# Substitutions in a minibinder against a Roseivivax HPt domain protein

The target was an HPt domain-containing protein from Roseivivax, or possibly one domain of it. The site was a mostly helical surface with an adjoining loop, where aliphatic and tyrosine side chains lay among charged ones.

Target sequence: MSCVHSDPLETALSNYFDCRGNAYLALPAVLDHVKDCPDMRKCAHRLQSDFETCSLMTQREASDLARLLRALEKDIAAGTRQQYVDDEYSLDIGGYETVLSDVARHLTGVMRPLRELQKASRRVEQAIAVDRELLRLRG

Starting binder, 84 residues: MLTAEEYVEKMKYYAKEFAEVVELLEEAKEDEDKDKELIKYYAEKKRELTINYLETHKELKKNHPDDPYAKMNPVIAFTALLLQ

Computed backbone of the complex, before any changes:
Amino acid sequence: MSCVHSDPLETALSNYFDCRGNAYLALPAVLDHVKDCPDMRKCAHRLQSDFETCSLMTQREASDLARLLRALEKDIAAGTRQQYVDDEYSLDIGGYETVLSDVARHLTGVMRPLRELQKASRRVEQAIAVDRELLRLRG
Amino acid sequence: MLTAEEYVEKMKYYAKEFAEVVELLEEAKEDEDKDKELIKYYAEKKRELTINYLETHKELKKNHPDDPYAKMNPVIAFTALLLQ
Repeated sequence: MSCVHSDPLETALSNYFDCRGNAYLALPAVLDHVKDCPDMRKCAHRLQSDFETCSLMTQREASDLARLLRALEKDIAAGTRQQYVDDEYSLDIGGYETVLSDVARHLTGVMRPLRELQKASRRVEQAIAVDRELLRLRG
Repeated sequence: MLTAEEYVEKMKYYAKEFAEVVELLEEAKEDEDKDKELIKYYAEKKRELTINYLETHKELKKNHPDDPYAKMNPVIAFTALLLQ
């Protein structure tokens, strides 16, 4: 028999709202990262405004989030490719430590909360679909 | 000698551990009750992970020069592994 503590929809919703809050807290850092790209700044500002409320992800919000993630990924990858064209070990250990720390901070502090929200939103949609089917079968 | 896949998995492990340590170090530095020994521990761990990551990449490049990660600059490979 199912346990009330393991309700998949309630679990998915709780995780989603946690992720939405984490993404909201990350948006100031996102805005700083995209300060030279007006379109992505507008996208991040819309999400910042949207995420002030406790609501499910709209289709526009999901699209904005996906666009922002893709832009951030490309920016980080392009920046490292332009700076590190060859495969030589041209820095000392401290230099690599600094560069790897900068990359990690961008990916962890900026992209990870946004990606986790994207995944959490998809899990809520899946849980809703399952819950609707179970309700229909119970009548 | 490890396979290319085993070297890449080691690189991925070090990269992810490095990112975790960076986060923990930032948190420890922001704490109003600064624990100097904890900050020192994470700083030393970060340096150790840098060395291990780079040595693993060098071994991959030496033993499997045709592997896609072996052909990458170590910073590019690090970025790709964290994006997975």

All structures and binding effects described here were computed, and none was measured in the laboratory.

Binder helix 1 lay against target Leu100 to Arg105, and helix 2 ran past target Glu97, Tyr96 and Ile93 to Tyr89. Helix 3 covered a largely hydrophobic stretch from target Tyr84 to Met111. Each trial altered the working design, meaning the best binder so far. Substituted residues always belong to the binder.

## Trial 1: positions 47 and 73

Glutamate went in place of Arg47, and glycine in place of Asn73. The arginine had touched target Ile93 and formed a salt bridge with Glu97, while the asparagine had met target Tyr84 and hydrogen-bonded to the Asp86 backbone.

The predicted effect on binding was essentially nil, and the working design stayed. Binder Glu47 only grazed target Glu97, and the glycine made no lasting contact. Either the old interactions mattered little, or gains elsewhere offset them, including a salt bridge from binder Glu20 to target Arg112.

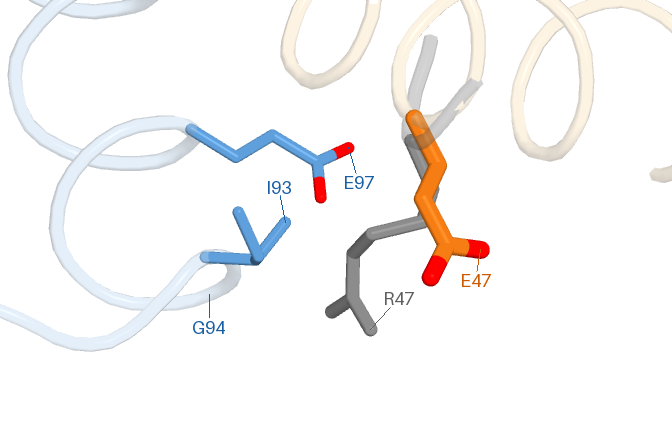
Glutamate (orange) in place of Arg47 (gray), with target Ile93, Gly94 and Glu97 in blue. Only one of the repeated predictions is pictured each time, with dashes for its possible hydrogen bonds; the text counts only contacts that most of the models share.

## Trial 2: positions 22 and 50

This trial put leucine in place of Val22, which rested on target Ser101, and aspartate in place of Thr50, which lay against target Tyr96 and Glu97.

The pair was predicted to leave complex formation about the same and was not kept. Leucine still reached target Ser101, while aspartate lost target Tyr96 and sat near the like-charged Glu97. A small side chain seemed tolerable at position 50 even with an unfavorable charge.

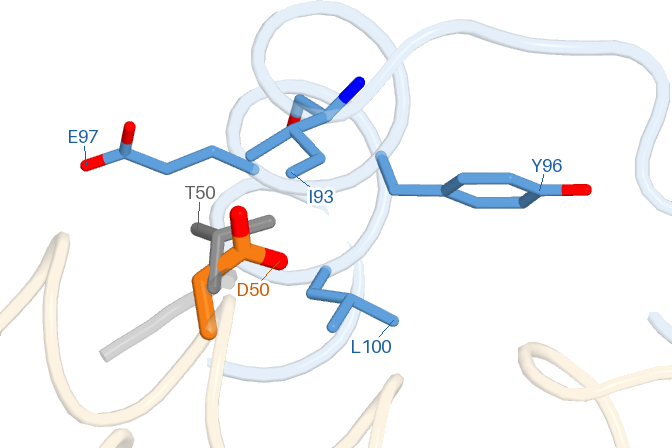
Aspartate in place of Thr50, with target Ile93, Tyr96, Glu97 and Leu100.

## Trial 3: positions 19 and 50

Tyrosine went in place of both Ala19, which only brushed target Ala104, and Thr50, the neighbor of target Tyr96 and Glu97.

With these substitutions, predicted binding declined sharply, and both were dropped. No reliable pose emerged, so contacts could not explain the loss. A large ring may not have fitted at one or both positions.

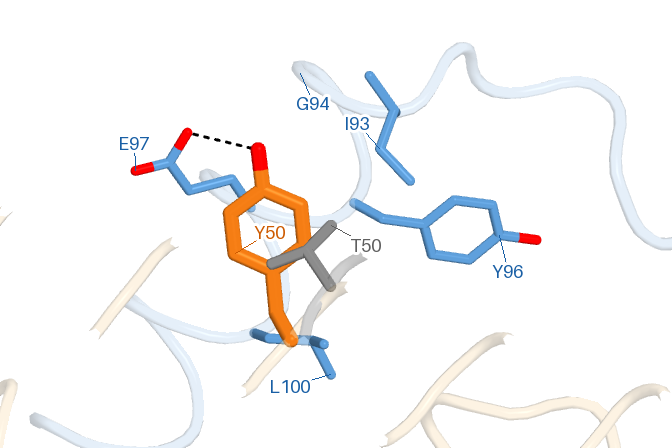
Tyrosine in place of Thr50, with target Ile93, Tyr96, Glu97 and Leu100.

## Trial 4: positions 70 and 73

A binder loop received glutamate in place of Ala70, which had no stable partner, and leucine in place of Asn73, which touched target Tyr84 and the Asp86 backbone.

The variant reduced predicted binding and was set aside. The binder took a different pose, with its glutamate against target Thr53 and its leucine disengaged. Since glycine had been tolerated at position 73, losing the asparagine was probably not the whole cause.

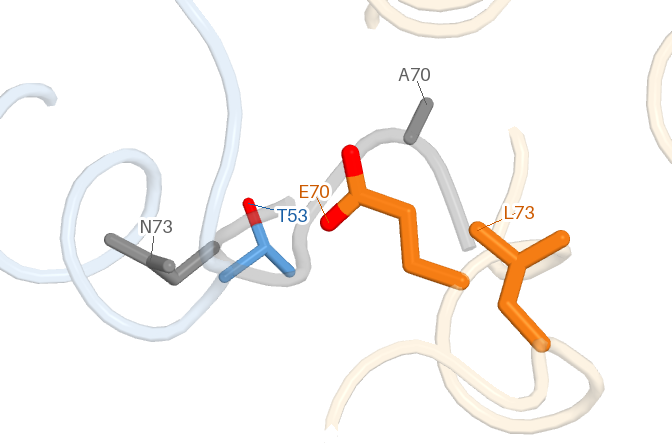
Leucine in place of Asn73 and glutamate in place of Ala70, with target Thr53 and the old binder laid onto the new pose.

## Trial 5: positions 26 and 51

Alanine went in place of Glu26, the salt-bridge partner of target Arg105, and glutamate in place of Ile51, which touched target Ile93.

Modelled complex formation was essentially unaffected, so the working design stood. The salt bridge disappeared, while binder Glu51 and Thr50 both contacted target Ile93. The bridge appeared dispensable, and glutamate's methylene groups may have stood in for isoleucine.

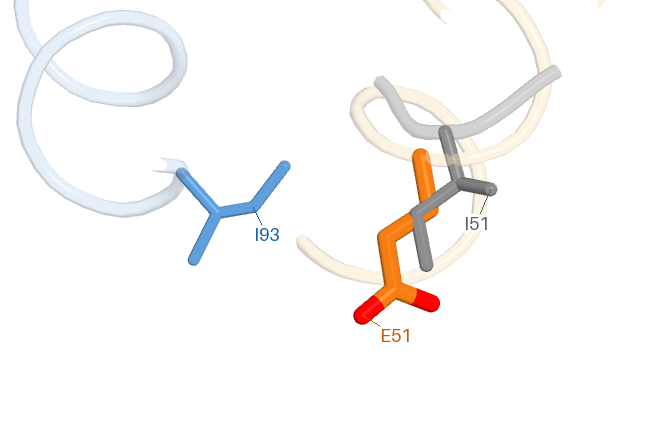
Glutamate in place of Ile51, with target Ile93.

## Trial 6: positions 82 and 83

Helix 3 received arginine in place of Leu82 and tyrosine in place of Leu83. The first leucine had touched target Ala104 and Leu107, and the second target Glu73, Leu107 and Met111, with a backbone hydrogen bond to Arg115.

Once they were introduced, computed binding declined, and neither was kept. Tyrosine preserved most of the old contacts, but arginine lost target Ala104 and approached target Arg112. Charge repulsion beside a hydrophobic patch was a plausible cost, though the tyrosine could have contributed.

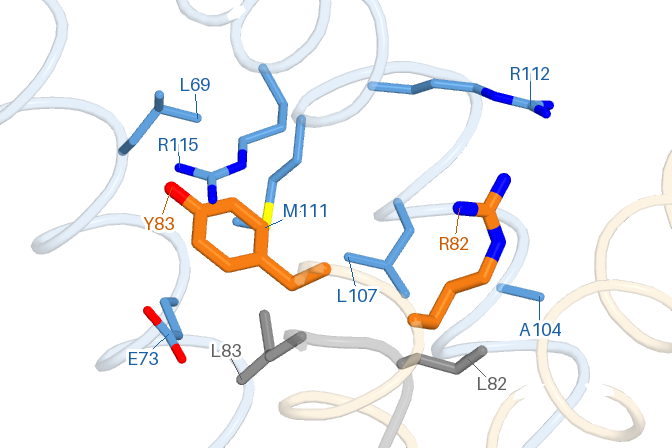
Arginine in place of Leu82 and tyrosine in place of Leu83, with target Leu107, Met111, Arg112 and Arg115.

## Trial 7: positions 19 and 26

Isoleucine went in place of Ala19, which scarcely reached target Ala104, and arginine in place of Glu26, which paired with target Arg105.

The variant improved predicted binding and became the working design. Binder Ile19 nestled against target Ala104, Leu107 and Thr108, and binder Glu20 formed a salt bridge with target Arg112. The new arginine had no regular partner, so filling hydrophobic space at position 19 was the likelier explanation, although the substitutions were not separated.

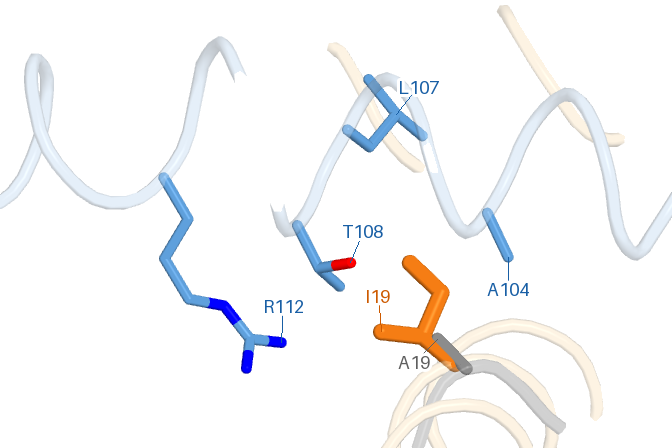
Isoleucine in place of Ala19, with target Ala104, Leu107, Thr108 and Arg112.

## Trial 8: positions 47 and 75

This trial put glutamate in place of Arg47, the partner of target Ile93 and Glu97, and methionine in place of Val75, which sat among target Tyr84, Tyr96, Val99 and Leu100.

The pair was predicted to disfavor complex formation and was dropped. Glutamate made only glancing contact. Methionine kept valine's neighbors, but binder Lys61 and Asn73 lost their polar links to target Asp87 and Asp86. The longer side chain may have nudged the binder off that loop.

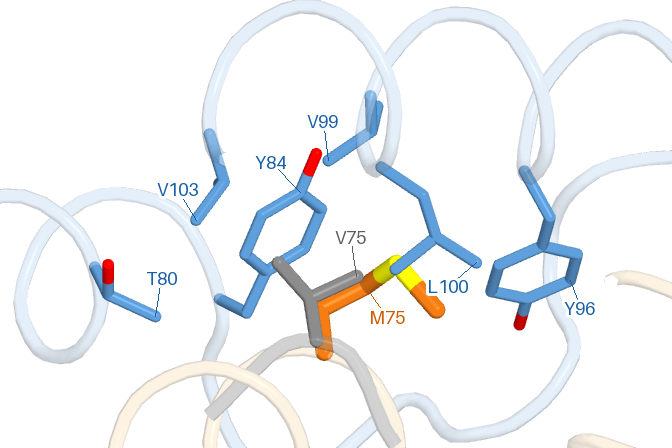
Methionine in place of Val75, with target Tyr84, Tyr96, Val99 and Leu100.

## Trial 9: positions 19 and 74

Methionine went in place of both Ile19, which contacted target Ala104, Leu107 and Thr108, and Pro74, which lay against target Tyr89 and Tyr96.

With both methionines present, predicted binding fell, and the working design stayed. Binder Met19 missed target Thr108. Binder Met74 exchanged target Tyr89 for Leu100 and a backbone hydrogen bond to Glu88, and the links to target Asp86 and Asp87 broke. Flexible chains perhaps fitted less well than the branched or rigid originals.

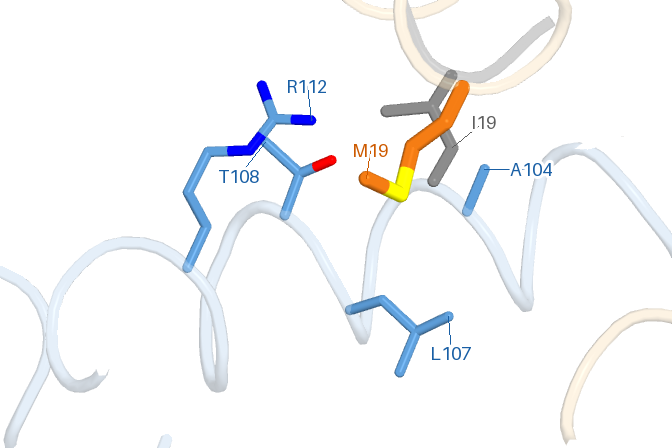
Methionine in place of Ile19, with target Ala104, Leu107 and Thr108.

## Trial 10: positions 19 and 76

Alanine went in place of Ile19, the neighbor of target Ala104, Leu107 and Thr108, and lysine in place of binder Ile76, which leaned on target Thr80, Arg81 and Tyr84.

The variant weakened computed binding and was not kept. Alanine barely reached target Ala104, lysine only skimmed target Thr80, and the salt bridges to target Arg112 and Asp87 disappeared. Lost packing at either position could explain this, and lysine may have been unwelcome near target Arg81.

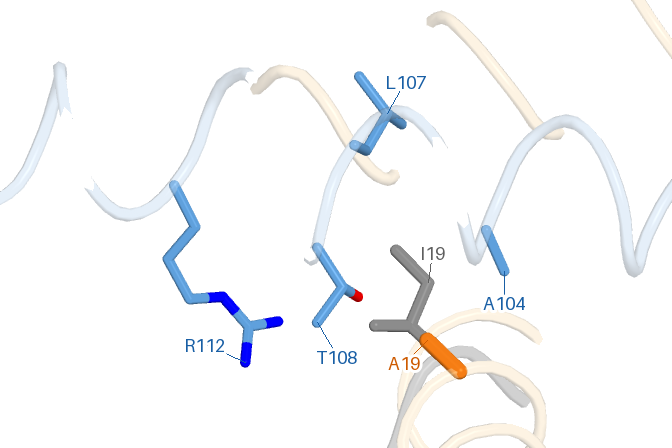
Alanine in place of Ile19, with target Ala104, Leu107, Thr108 and Arg112.

## Trial 11: positions 54 and 82

The substitutions were tyrosine in place of Leu54, which touched target Tyr96, and alanine in place of Leu82, which touched target Leu107.

Together they were expected to disfavor complex formation, and both were dropped. Tyrosine retained target Tyr96, but binder Lys58, Lys61 and Pro74 lost contacts with target Tyr89. Alanine hardly reached target Leu107. Crowding at one site, a gap at the other, or both may have been responsible.

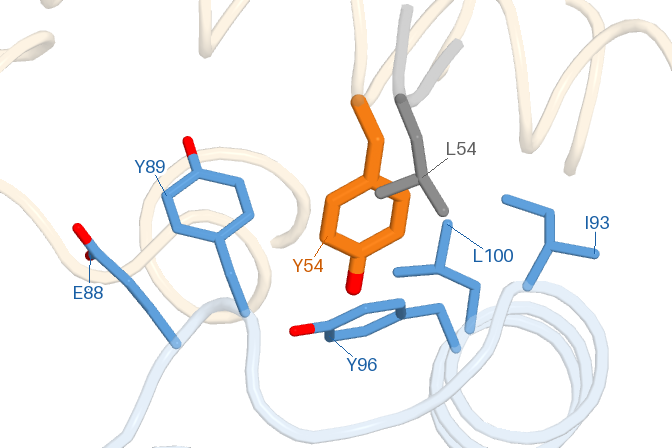
Tyrosine in place of Leu54, with target Tyr89, Ile93 and Tyr96.

## Trial 12: positions 47 and 76

Glutamate went in place of Arg47, which engaged target Ile93 and Glu97, and valine in place of binder Ile76, which met target Thr80, Arg81 and Tyr84.

With this pair introduced, predicted binding improved, and both entered the working design. Valine kept isoleucine's partners, glutamate only grazed target Glu97, and binder Leu54 gained contact with target Tyr89. The smaller valine may have allowed closer seating. The same glutamate had accompanied neutral and poorer results earlier, so its contribution remained unclear.

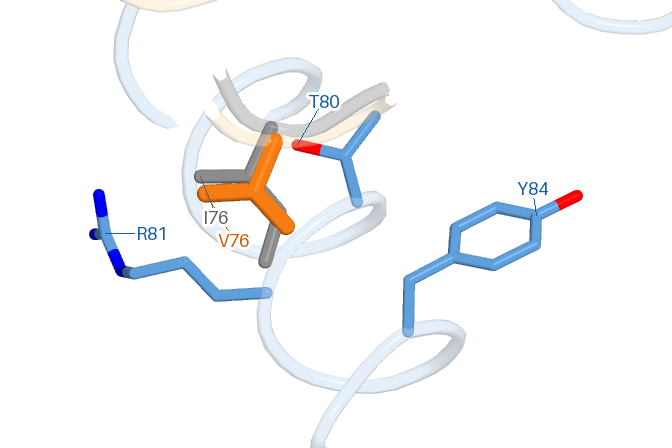
Valine in place of binder Ile76, with target Thr80, Arg81 and Tyr84.

## Trial 13: positions 22 and 83

This trial put isoleucine in place of Val22, now against target Ala104, and glutamate in place of Leu83, now against target Glu73, Ile76 and Met111.

The variant reduced modelled binding and was set aside. Isoleucine added contact with target Ser101, but glutamate touched the target only lightly and lost its Met111. Removing a hydrophobic contact while putting an acid near target Glu73 seemed the likelier cost.

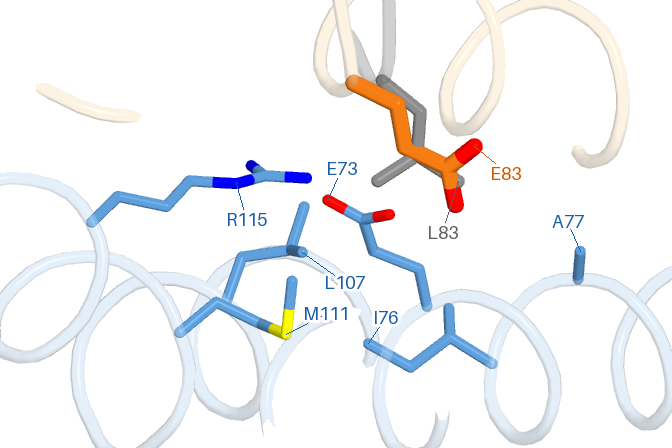
Glutamate in place of Leu83, with target Glu73, Ile76, Met111 and Arg115.

## Trial 14: positions 50 and 78

Histidine went in place of Thr50, beside target Tyr96 and Glu97, and leucine in place of Phe78, which covered target Leu100 and Val103.

The pair was predicted to disfavor complex formation strongly and was dropped. There was no dependable pose to inspect. As in trial 3, a ring had entered position 50, which suggested limited room there without proving it.

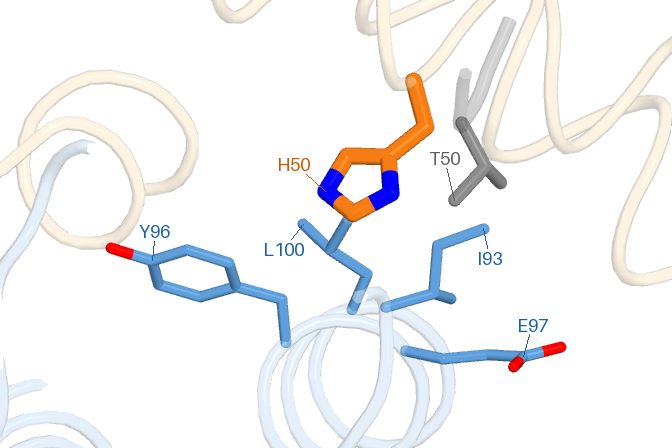
Histidine in place of Thr50, with target Ile93, Tyr96, Glu97 and Leu100.

## Trial 15: positions 47 and 61

Glutamine went in place of Glu47, which grazed target Glu97, and aspartate in place of Lys61, which formed a salt bridge with target Asp87 and rested on Tyr89.

With these in place, computed binding declined, and neither was kept. Glutamine stayed peripheral, aspartate held neither of lysine's partners, and binder Leu54 and His57 lost interactions with target Tyr89. A short acid facing target Asp87 probably loosened the hold on that loop.

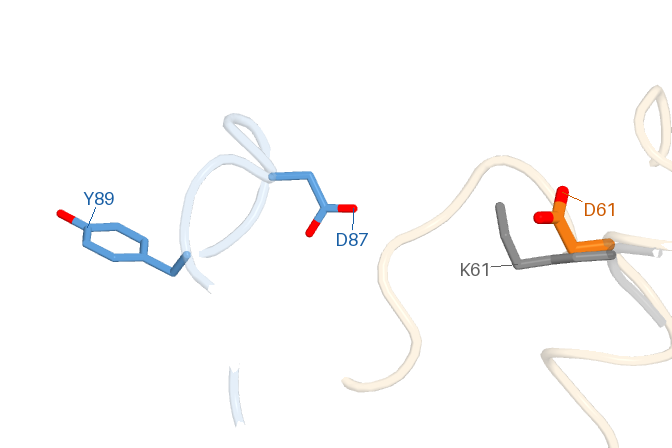
Aspartate in place of Lys61, with target Asp87 and Tyr89.

## Trial 16: positions 47 and 83

This trial combined glutamine in place of Glu47, at the fringe of target Glu97, with glutamate in place of Leu83, the partner of target Glu73, Ile76 and Met111.

The variant greatly reduced predicted binding and was discarded. Glutamine again made little contact, and binder Glu83 kept only the like-charged target Glu73. This strengthened the case against an acid at position 83, though the contacts did not clearly explain why the loss exceeded that in trial 13.

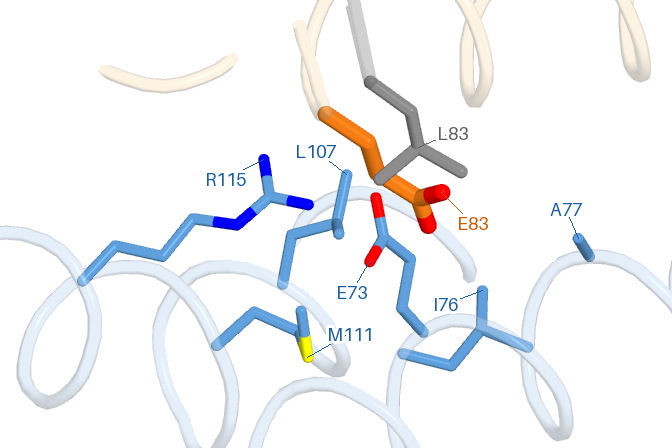
Glutamate in place of Leu83, with target Glu73, Ile76, Ala77 and Met111.

## Trial 17: positions 53 and 78

Phenylalanine went in place of Tyr53, which brushed target Leu100, and leucine in place of Phe78, which contacted target Leu100 and Val103.

The pair was predicted to leave complex formation largely unchanged, and the working design stood. Phenylalanine remained marginal, while leucine kept target Leu100 and lost Val103. Tolerance of leucine here pointed to histidine as the likelier problem in trial 14.

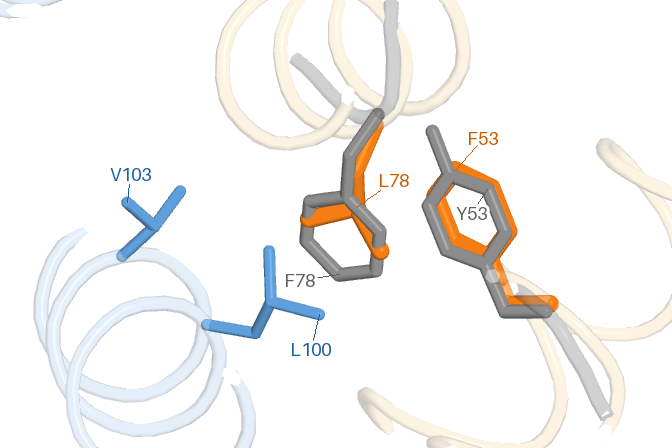
Leucine in place of Phe78 and phenylalanine in place of Tyr53, with target Leu100 and Val103.

## Trial 18: positions 23 and 79

Tyrosine went in place of Glu23, which hydrogen-bonded to target Thr108, and glutamine in place of Thr79, which sat against target Ile76 and Thr80.

With both introduced, predicted binding fell steeply, and neither was kept. The pose shifted, tyrosine found no stable partner, glutamine retained only target Ile76, and the salt bridge to target Arg112 broke. The lost hydrogen bond or added bulk at either position could have displaced the binder.

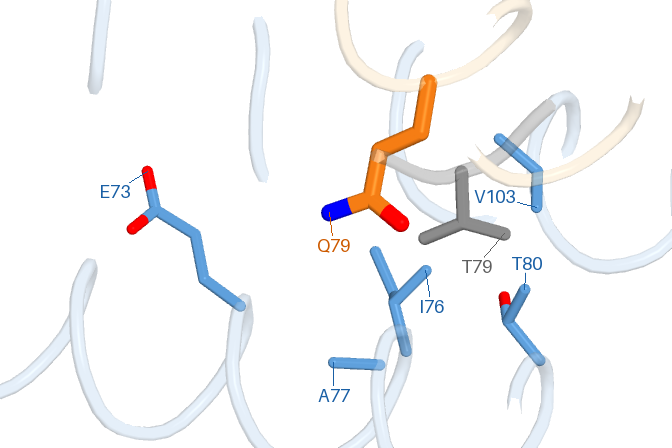
Glutamine in place of Thr79, with target Ile76, Thr80 and Val103.

## The best design

The design from trial 12 was the best overall, with predicted binding far better than the start and a confidently modelled interface. It carried isoleucine in place of Ala19, arginine in place of Glu26, glutamate in place of Arg47 and valine in place of Ile76.

Final binder: MLTAEEYVEKMKYYAKEFIEVVELLREAKEDEDKDKELIKYYAEKKEELTINYLETHKELKKNHPDDPYAKMNPVVAFTALLLQ

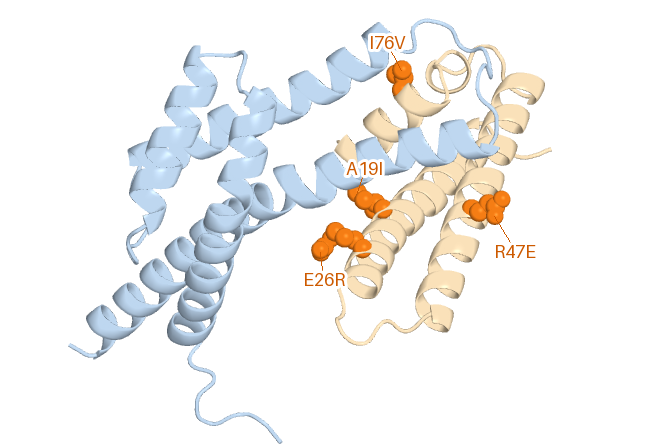
The final complex, with the target pale blue, the binder pale orange and the side chains that differ from the start as orange spheres.

## What this target wants from a binder

Because substitutions came in pairs, preferences at single positions remain inferences. The predictions favored well-fitted hydrophobic side chains: isoleucine at binder position 19 against target Ala104, Leu107 and Thr108, compact binder Pro74, Val75 and Val76 against the target's tyrosine-rich patch, and leucines at binder positions 82 and 83 against target Leu107 and Met111. Binder Phe18 also lay in the interface but was never varied, and position 78 accepted phenylalanine or leucine.

They also favored keeping binder Leu54, His57 and Lys61 around target Tyr89, with the lysine facing target Asp87, and binder Glu20 and Glu23 opposite target Arg112 and Thr108. The original salt bridges from binder positions 26 and 47 appeared unnecessary.

The predictions argued most strongly against rings at binder position 50, an acid at 83, and added bulk at 23 and 79 together. Designs with methionine at 74 or 75, a positive charge at 76 or 82, or an acid at 61 were also predicted to bind less well.